# Fitting a nanobody to a helical surface of VapC1

This site on the ribonuclease VapC1 of Mycobacterium tuberculosis posed a problem of mixed chemistry. Its helices and the neighbouring strands and loops placed charged and polar groups beside aromatic and aliphatic ones. A binder had to cover the hydrophobic surface while supplying partners for any polar groups it cut off from water.

Target sequence: MDECVVDAAAVVDALAGKGASAIVLRGLLKESISNAPHLLDAEVGHALRRAVLSDEISEEQARAALDALPYLIDNRYPHSPRLIEYTWQLRHNVTFYDALYVALATALDVPLLTGDSRLAAAPGLPCEIKLVR

Starting nanobody sequence: QVQLVESGGGLVQAGASLRLSCAASGSISDFDVGDYGWYRQAPGKQRELVAAILPRSGVTNYADSVKGRFTISRDRAKNMVYLQMNSLKPEDTAVYYCNFELWLQSGTEDSWGQGTQVTVSS

Co-folded model of the target and the binder:
């Protein structure tokens, strides 16, 4: 895998996870060019906040993850009107947030890396989904 | 910079077909993120997207008013984008523009052709 799009769940797992999937994800991201829409940063920040407030991770772990985030993902893309149109096409298949990652992966013709099994099982997606657990 | 030149417009009767061509020149890497689009603008109306194609994957998008009648396609070897227009109606009368929208991390950049007139008489 030379290039991919990654979703927020996968990035949170790579930055703050301790299981086998986190190790696999960190390895995959190290060896590939990673892409995401700008939405990624807000979603990761939100997930880290929730994890701190529920005592799943420490404040120090969340801060370290936030510090690493700008350097983990190689390229970020704006939500242009045309990207939004492709995203909207998927409104019957997946949530709008998930569709944004799928639309970008489709535009790049690369796999979407995800930790979300529901997204990986969704029918009718125009890009390859690679589930990492 | 991408330069785009349209051709294939003309005057036709309702129910006829036309094929518009867009010759793309300049340097667009196959790794650039963006799409090709056909837009149209009828007198007194705003320019509207008719059809678009993602150059890497070939995935397309169509306006509802043209679905089933129009087909966008690309010839990668010739650097051409086509719009096959079947079952033409008078409401399809417009100037048709070829566009490429490049998606950069800093924003987007659009390249436009000069336009080609399509007139459909009843």
């Amino acid at each position: 895998m030379d290039e991919c799009v990654v979703d927020a769940a996968a990035v949170v797992d790579a930055l703050a996870g301790k299981g086998a999937s986190a190790i696999v994800l960190r390895g995959l991201l190290k060896e590939s060019i990673s892409n995401a829409p700008h939405l990624l940063d807000a979603e990761v920040g939100h997930a880290l906040r929730r994890a701190v407030l529920s005592d799943e991770i420490s404040e120090e772990q969340a801060r370290a993850a936030l510090d690493a985030l700008p350097y983990l993902i190689d390229n970020r893309y704006p939500h242009s009107p045309r990207l939004i149109e492709y995203t909207w096409q998927l409104r019957h298949n997946v949530t709008f947030y998930d569709a944004l990652y799928v639309a970008l992966a489709t535009a790049l013709d690369v796999p979407l890396l995800t930790g979300d099994s529901r997204l990986a099982a969704a029918p009718g997606l125009p890009c390859e989904i690679k589930l990492v657990r | 910079q991408v330069q785009l030149v349209e051709s294939g417009g003309g005057l036709v009767q309702a129910g006829a077909s036309l094929r518009l061509s867009c010759a793309a020149s300049g340097s667009i890497s196959d790794f650039d993120v963006g799409d090709y689009g056909w837009y149209r603008q009828a007198p007194g109306k705003q320019r509207e997207l008719v059809a678009a194609i993602l150059p890497r994957s070939g995935v397309t998008n169509y306006a509802d008013s043209v679905k089933g009648r129009f087909t966008i396609s690309r010839d990668r070897a010739k650097n051409m984008v086509y719009l096959q227009m079947n079952s033409l109606k008078p409401e399809d009368t417009a100037v048709y523009y070829c566009n490429f929208e490049l998606w950069l991390q800093s924003g987007t950049e659009d390249s436009w052709g000069q336009g080609t007139q399509v007139t459909v008489s009843s």

Every effect came from comparing predicted interfaces, so structures and outcomes alike were computed, not measured. Each step was made on the best design so far, called the reference, and judged against it. Target residues are labelled as such, and all others belong to the nanobody, whose binding loops are CDR1, CDR2 and CDR3.

## 1. L104->Y and D110->W

The CDR3 replacements L104->Y and D110->W left predicted binding essentially unchanged. Position 104 only grazed target P78 with either side chain, while position 110 exchanged a faint contact with target R82 for packing against target P81. Nearby, E101 lost its salt bridge to target R82 but gained a hydrogen bond to that residue's backbone. Such trades may have cancelled out, and the starting design remained the reference.

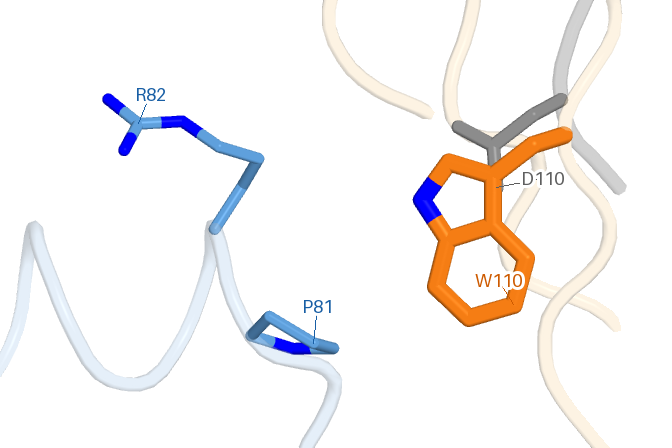
D110->W beside target P81 and R82, with the old side chain in gray, the new one in orange and target residues in blue. Only one of the repeated predictions is pictured each time, with dashes for its possible hydrogen bonds; the text goes by what most predictions agree on, which may be fewer bonds.

## 2. D35->Y and T60->Q

With D35->Y in CDR1 and T60->Q in CDR2, the design ranked lower and was set aside. D35 had formed a salt bridge with target R82 and a hydrogen bond with target Y86, and the backbone of T60 had bonded to target Q89. The variant could not be placed reliably. A bulky ring at position 35 may have crowded the helix, but neither replacement was tested alone.

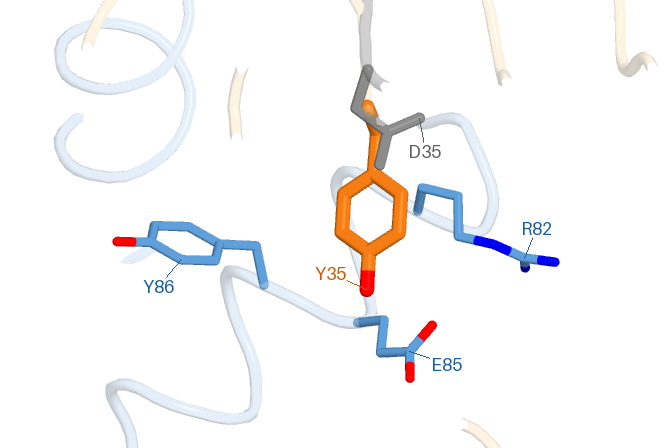
D35->Y with target R82, E85 and Y86.

## 3. S57->L and Q105->W

Combining S57->L in CDR2 with Q105->W in CDR3 was predicted to destabilize the complex greatly, and neither was kept. S57 had hydrogen-bonded to the backbone of target T106, and Q105 to target N75 and the backbone of target R76. No trustworthy pose emerged, so the loss of these polar contacts was only a plausible explanation.

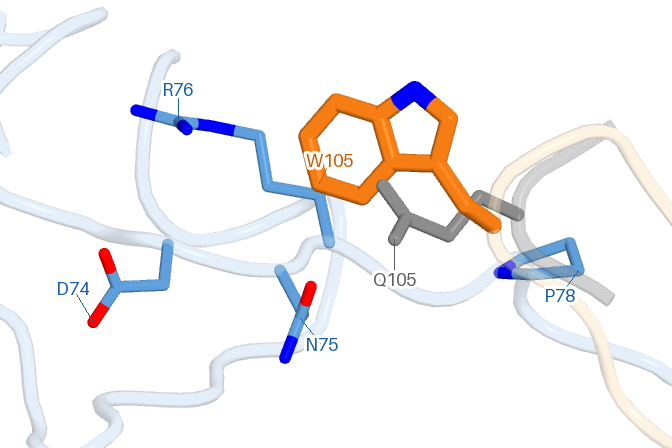
Q105->W near target D74, N75, R76 and P78.

## 4. G37->S

G37->S in CDR1 was expected to hurt and was dropped. Glycine had just brushed target R82, and serine made no consistent contact with the target. So small a difference in contacts did not explain the result.

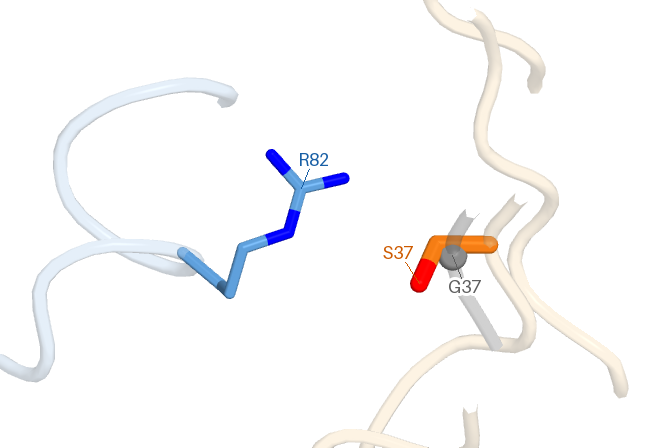
G37->S and target R82.

## 5. D35->S and S106->E

The design carrying D35->S in CDR1 and S106->E in CDR3 ranked far higher and became the reference. S35 gave up the aspartate's salt bridge but hydrogen-bonded to target R82 through both side chain and backbone, and kept the bond to target Y86. The backbones of I53 and L54 also gained bonds to target Y86, and N61 gained one to the backbone of target E85, although W103 lost its contact with target Y86.

A smaller polar residue may have let the loops settle better against the helix. E106 had no steady contact, but its share in the gain could not be separated.

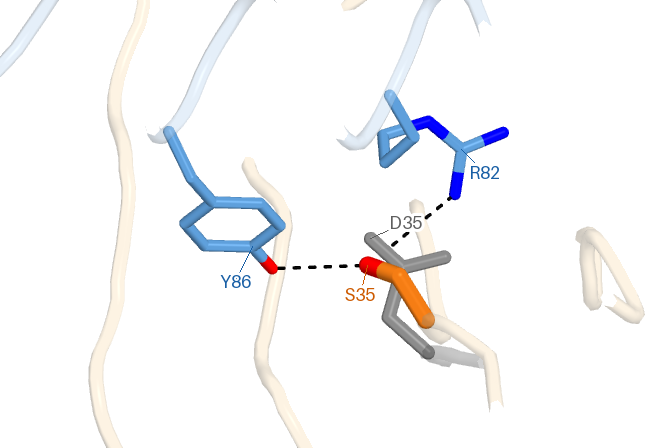
D35->S with target R82 and Y86.

## 6. Y36->E and T108->L

After Y36->E in CDR1 and T108->L in CDR3, predicted binding was sharply reduced, so the reference stood. Y36 had lightly touched target R82 and Y86, whereas glutamate found no lasting partner. The new leucine kept threonine's contact with target S80 and added target P78, but N61 and Q105 each lost a hydrogen bond. Removing the aromatic ring might have unsettled CDR1, though either replacement could have been responsible.

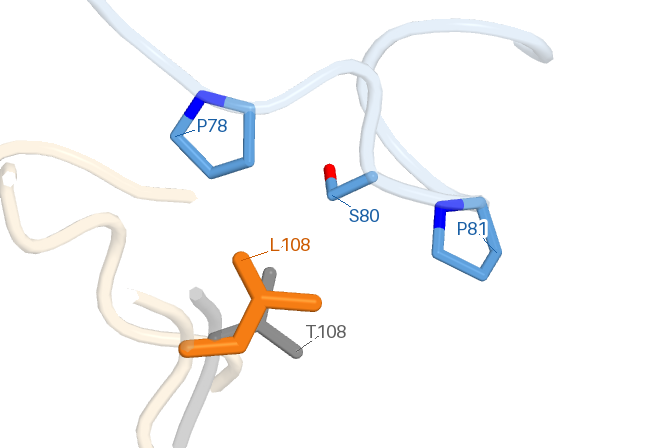
T108->L beside target P78, S80 and P81.

## 7. S35->L

On its own, S35->L in CDR1 was predicted to be very harmful and was not kept. Serine had hydrogen-bonded to target R82 and Y86, which a leucine side chain cannot do, and the variant had no dependable pose. This suggested that the position needed a small polar group.

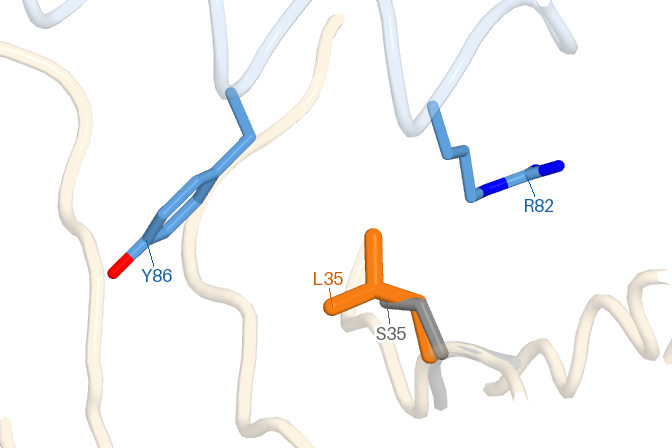
S35->L with target R82 and Y86.

## 8. R56->Y

The CDR2 replacement R56->Y ranked far lower and was discarded. Arginine had lain against target L108 and hydrogen-bonded to its backbone. A rigid ring probably could not copy the reach of that flexible donor, although the variant's placement was too uncertain to confirm this.

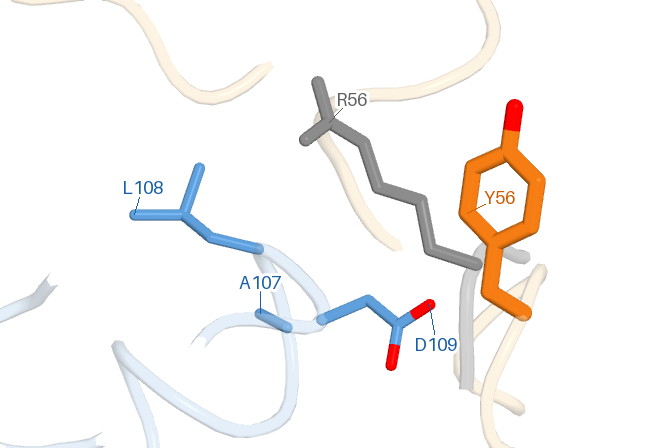
R56->Y near target A107, L108 and D109.

## 9. W103->V

W103->V in CDR3 was predicted to destabilize the complex severely, so tryptophan stayed. It had hydrogen-bonded to target S80 and rested against target S80, R82, L83, L104 and A107. With valine, no convincing complex was modelled, presumably because so short a side chain could neither cover this largely hydrophobic patch nor supply the bond.

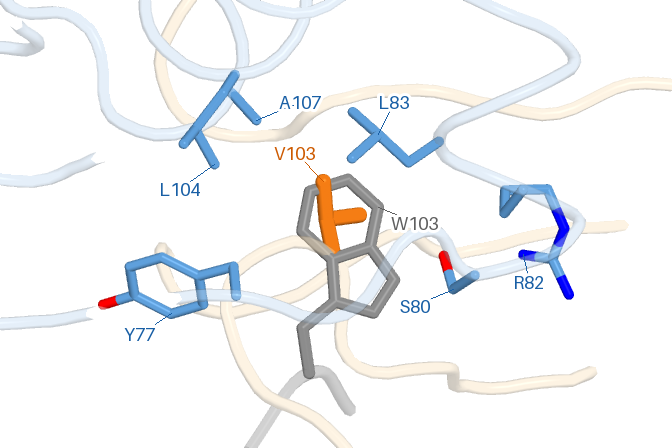
W103->V, laid onto the reference's pose, among target Y77, S80, R82, L83, L104 and A107.

## 10. S35->G and T108->D

Together, S35->G in CDR1 and T108->D in CDR3 were expected to hurt considerably and were not carried forward. Glycine removed the hydroxyl that had bonded to target R82 and Y86, and aspartate put a charge where threonine had met target S80. The variant lacked a reliable pose, and the cost could not be divided between the two.

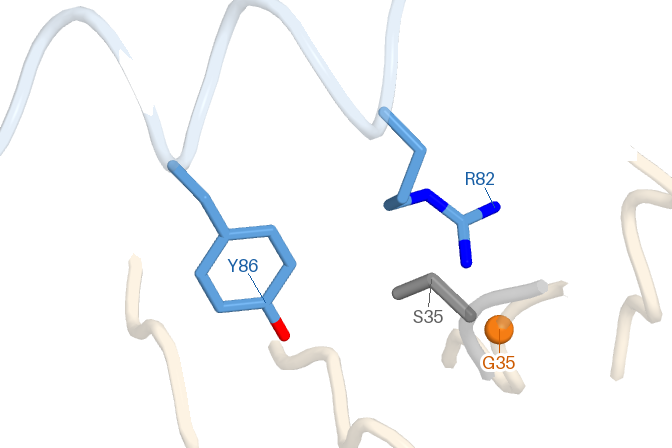
S35->G with target R82 and Y86.

## 11. G107->R

G107->R in CDR3 reduced predicted binding, and the reference was retained. Both residues made only glancing contact with target P78, so the contacts offered no explanation. The loop may have relied on glycine's backbone freedom.

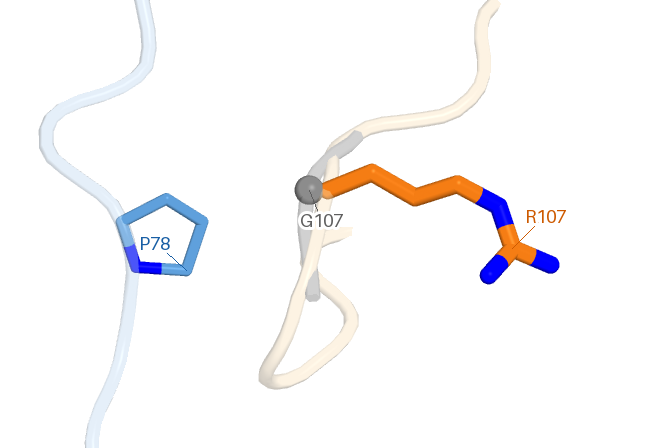
G107->R beside target P78.

## 12. N61->R and Q105->Y

The variant with N61->R in CDR2 and Q105->Y in CDR3 ranked far lower and was dropped. N61 had sat against target Y86 and Q89, bonding to the latter and to the backbone of target E85. Q105 had bonded to target H38, N75 and R76. The larger side chains may have disrupted either polar network, but no pose was clear enough to show which.

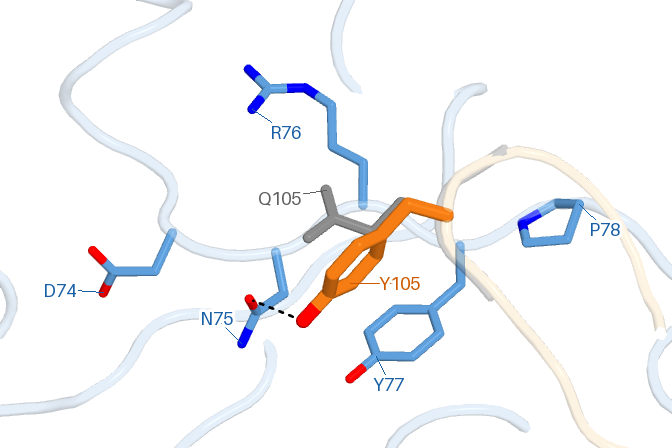
Q105->Y along target D74, N75, R76, Y77 and P78.

## 13. L54->I and G107->L

Pairing L54->I in CDR2 with G107->L in CDR3 was predicted to be very harmful, and neither was adopted. L54 had nestled against target Y86, T106 and A107, while G107 had hardly reached target P78. The variant could not be positioned with confidence. Branching close to the backbone at 54 was one possible cause, and the loss of glycine, already unfavorable in step 11, was another.

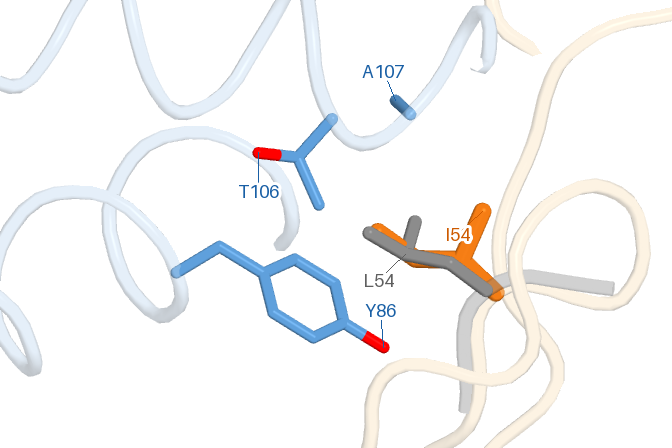
L54->I with target Y86, T106 and A107.

## 14. L54->F

L54->F in CDR2 improved predicted binding and gave the new reference. Phenylalanine packed against target Y86 and A107 but no longer against target T106, and R56 gained a salt bridge with target E3. Hydrogen bonds to target Y86 from S35 and the backbones of positions 53 and 54 were lost. An aromatic ring beside the tyrosine, together with the new ion pair, apparently outweighed those losses.

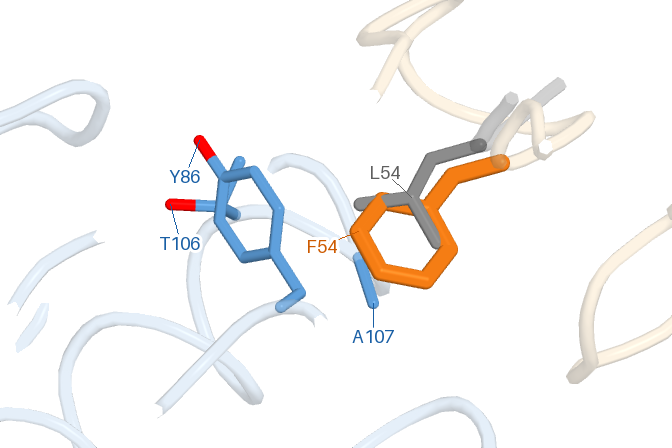
L54->F with target Y86, T106 and A107.

## 15. Y36->W

Y36->W in CDR1 was predicted to be harmless but no better, so it was not kept. Tyrosine had only skimmed target R82, whereas tryptophan hydrogen-bonded to it through its own backbone. The position seemed to accept either aromatic residue, and the added bond brought no evident advantage.

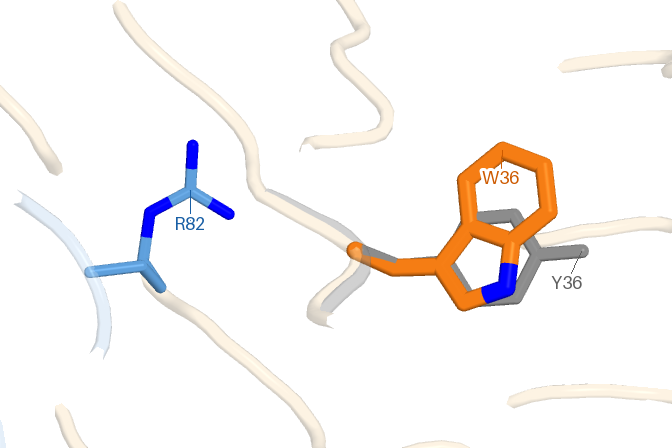
Y36->W and target R82.

## 16. P55->S and Q105->E

P55->S in CDR2 and Q105->E in CDR3 were together predicted to stabilize the complex, and both entered the reference. Position 55 had no steady target contact before or after. E105 kept the backbone bond to target H38 and the packing against target R76, but lost glutamine's contact with target N75 and its bond to the backbone of target R76.

Elsewhere, S57 gained packing and a backbone-to-backbone bond with target A107, and W103 reached target P78. Removing proline may have let CDR2 adjust, but neither replacement was isolated.

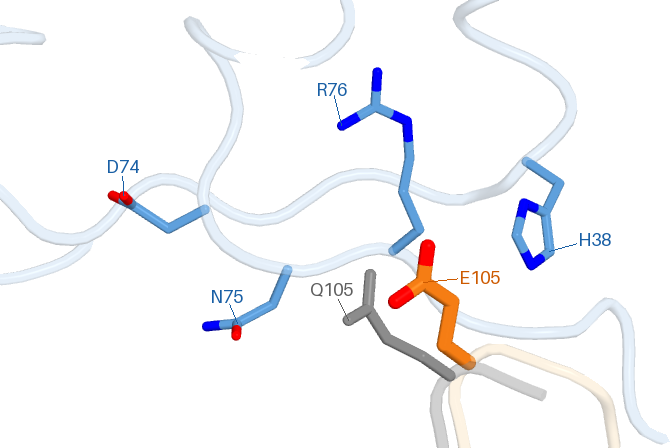
Q105->E near target H38, D74, N75 and R76.

## 17. S57->L

Tried alone, S57->L in CDR2 ranked far lower, and serine was retained. Serine had hydrogen-bonded to the backbones of target T106 and A107. Leucine lay against target T106 and D109 without any of those bonds, while V59 lost contact with target T106 and N61 with target Y86. The larger, nonpolar side chain probably held the loop away from the helix end.

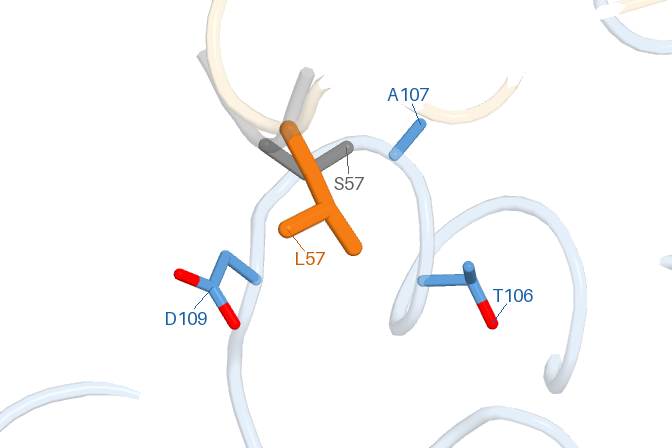
S57->L with target T106, A107 and D109.

## 18. S57->F and L104->M

With S57->F in CDR2 and L104->M in CDR3, predicted binding was greatly reduced, and the pair was dropped. Like leucine, F57 touched target T106 and D109 but lacked serine's hydrogen bonds, and V59 and N61 lost the same contacts. Position 104 still only grazed target P78. The resemblance to step 17 pointed to position 57 as the likelier cause.

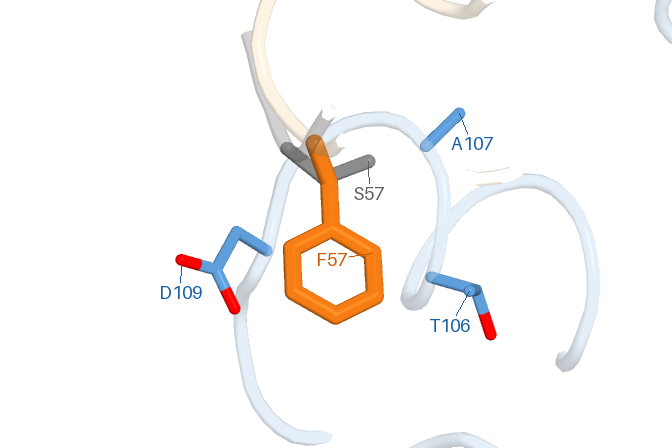
S57->F with target T106, A107 and D109.

## The resulting design

The best design was the reference from step 16, which ranked far higher than the start. It carried D35->S, L54->F, P55->S, Q105->E and S106->E, and its interface was predicted with confidence.

Final sequence: QVQLVESGGGLVQAGASLRLSCAASGSISDFDVGSYGWYRQAPGKQRELVAAIFSRSGVTNYADSVKGRFTISRDRAKNMVYLQMNSLKPEDTAVYYCNFELWLEEGTEDSWGQGTQVTVSS

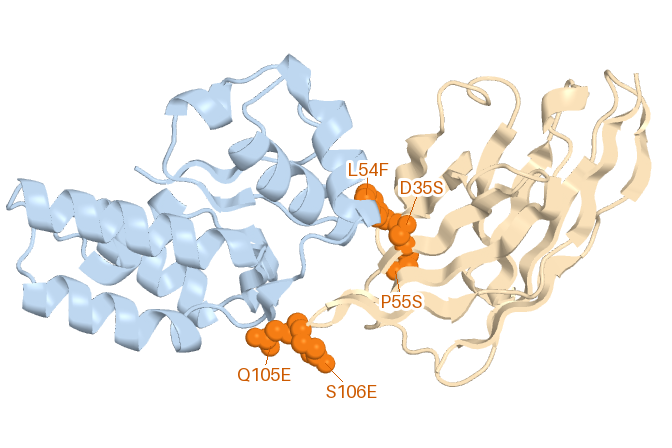
The whole final complex, with the target in pale blue, the nanobody in pale orange and side chains that differ from the start as orange spheres.

## What this target wanted from a binder

The predictions favored a polar cradle for target R82, formed by S35, framework Y39, N99 and E101. Position 35 fared best as a small hydrogen-bonding residue, and needed no salt bridge. Alongside, they favored aromatic cover: W103 across target Y77, P78, L83 and A107, and F54 against target Y86 and A107. At the helix end, they favored a small serine at 57 to bond with the target backbone, and a long, positive arginine at 56 to reach target L108 and E3.

The predictions argued against bulky hydrophobic residues at 35 or 57, valine at 103, tyrosine at 56 and replacing G107. Aromatic residues at 105 and glutamate at 36 also looked unfavorable, but were tried only in pairs, as were the retained S55, E105 and E106. Overall, the favored binder put its rings on the hydrophobic patch and kept small polar residues where its loops hydrogen-bonded closely to the helices.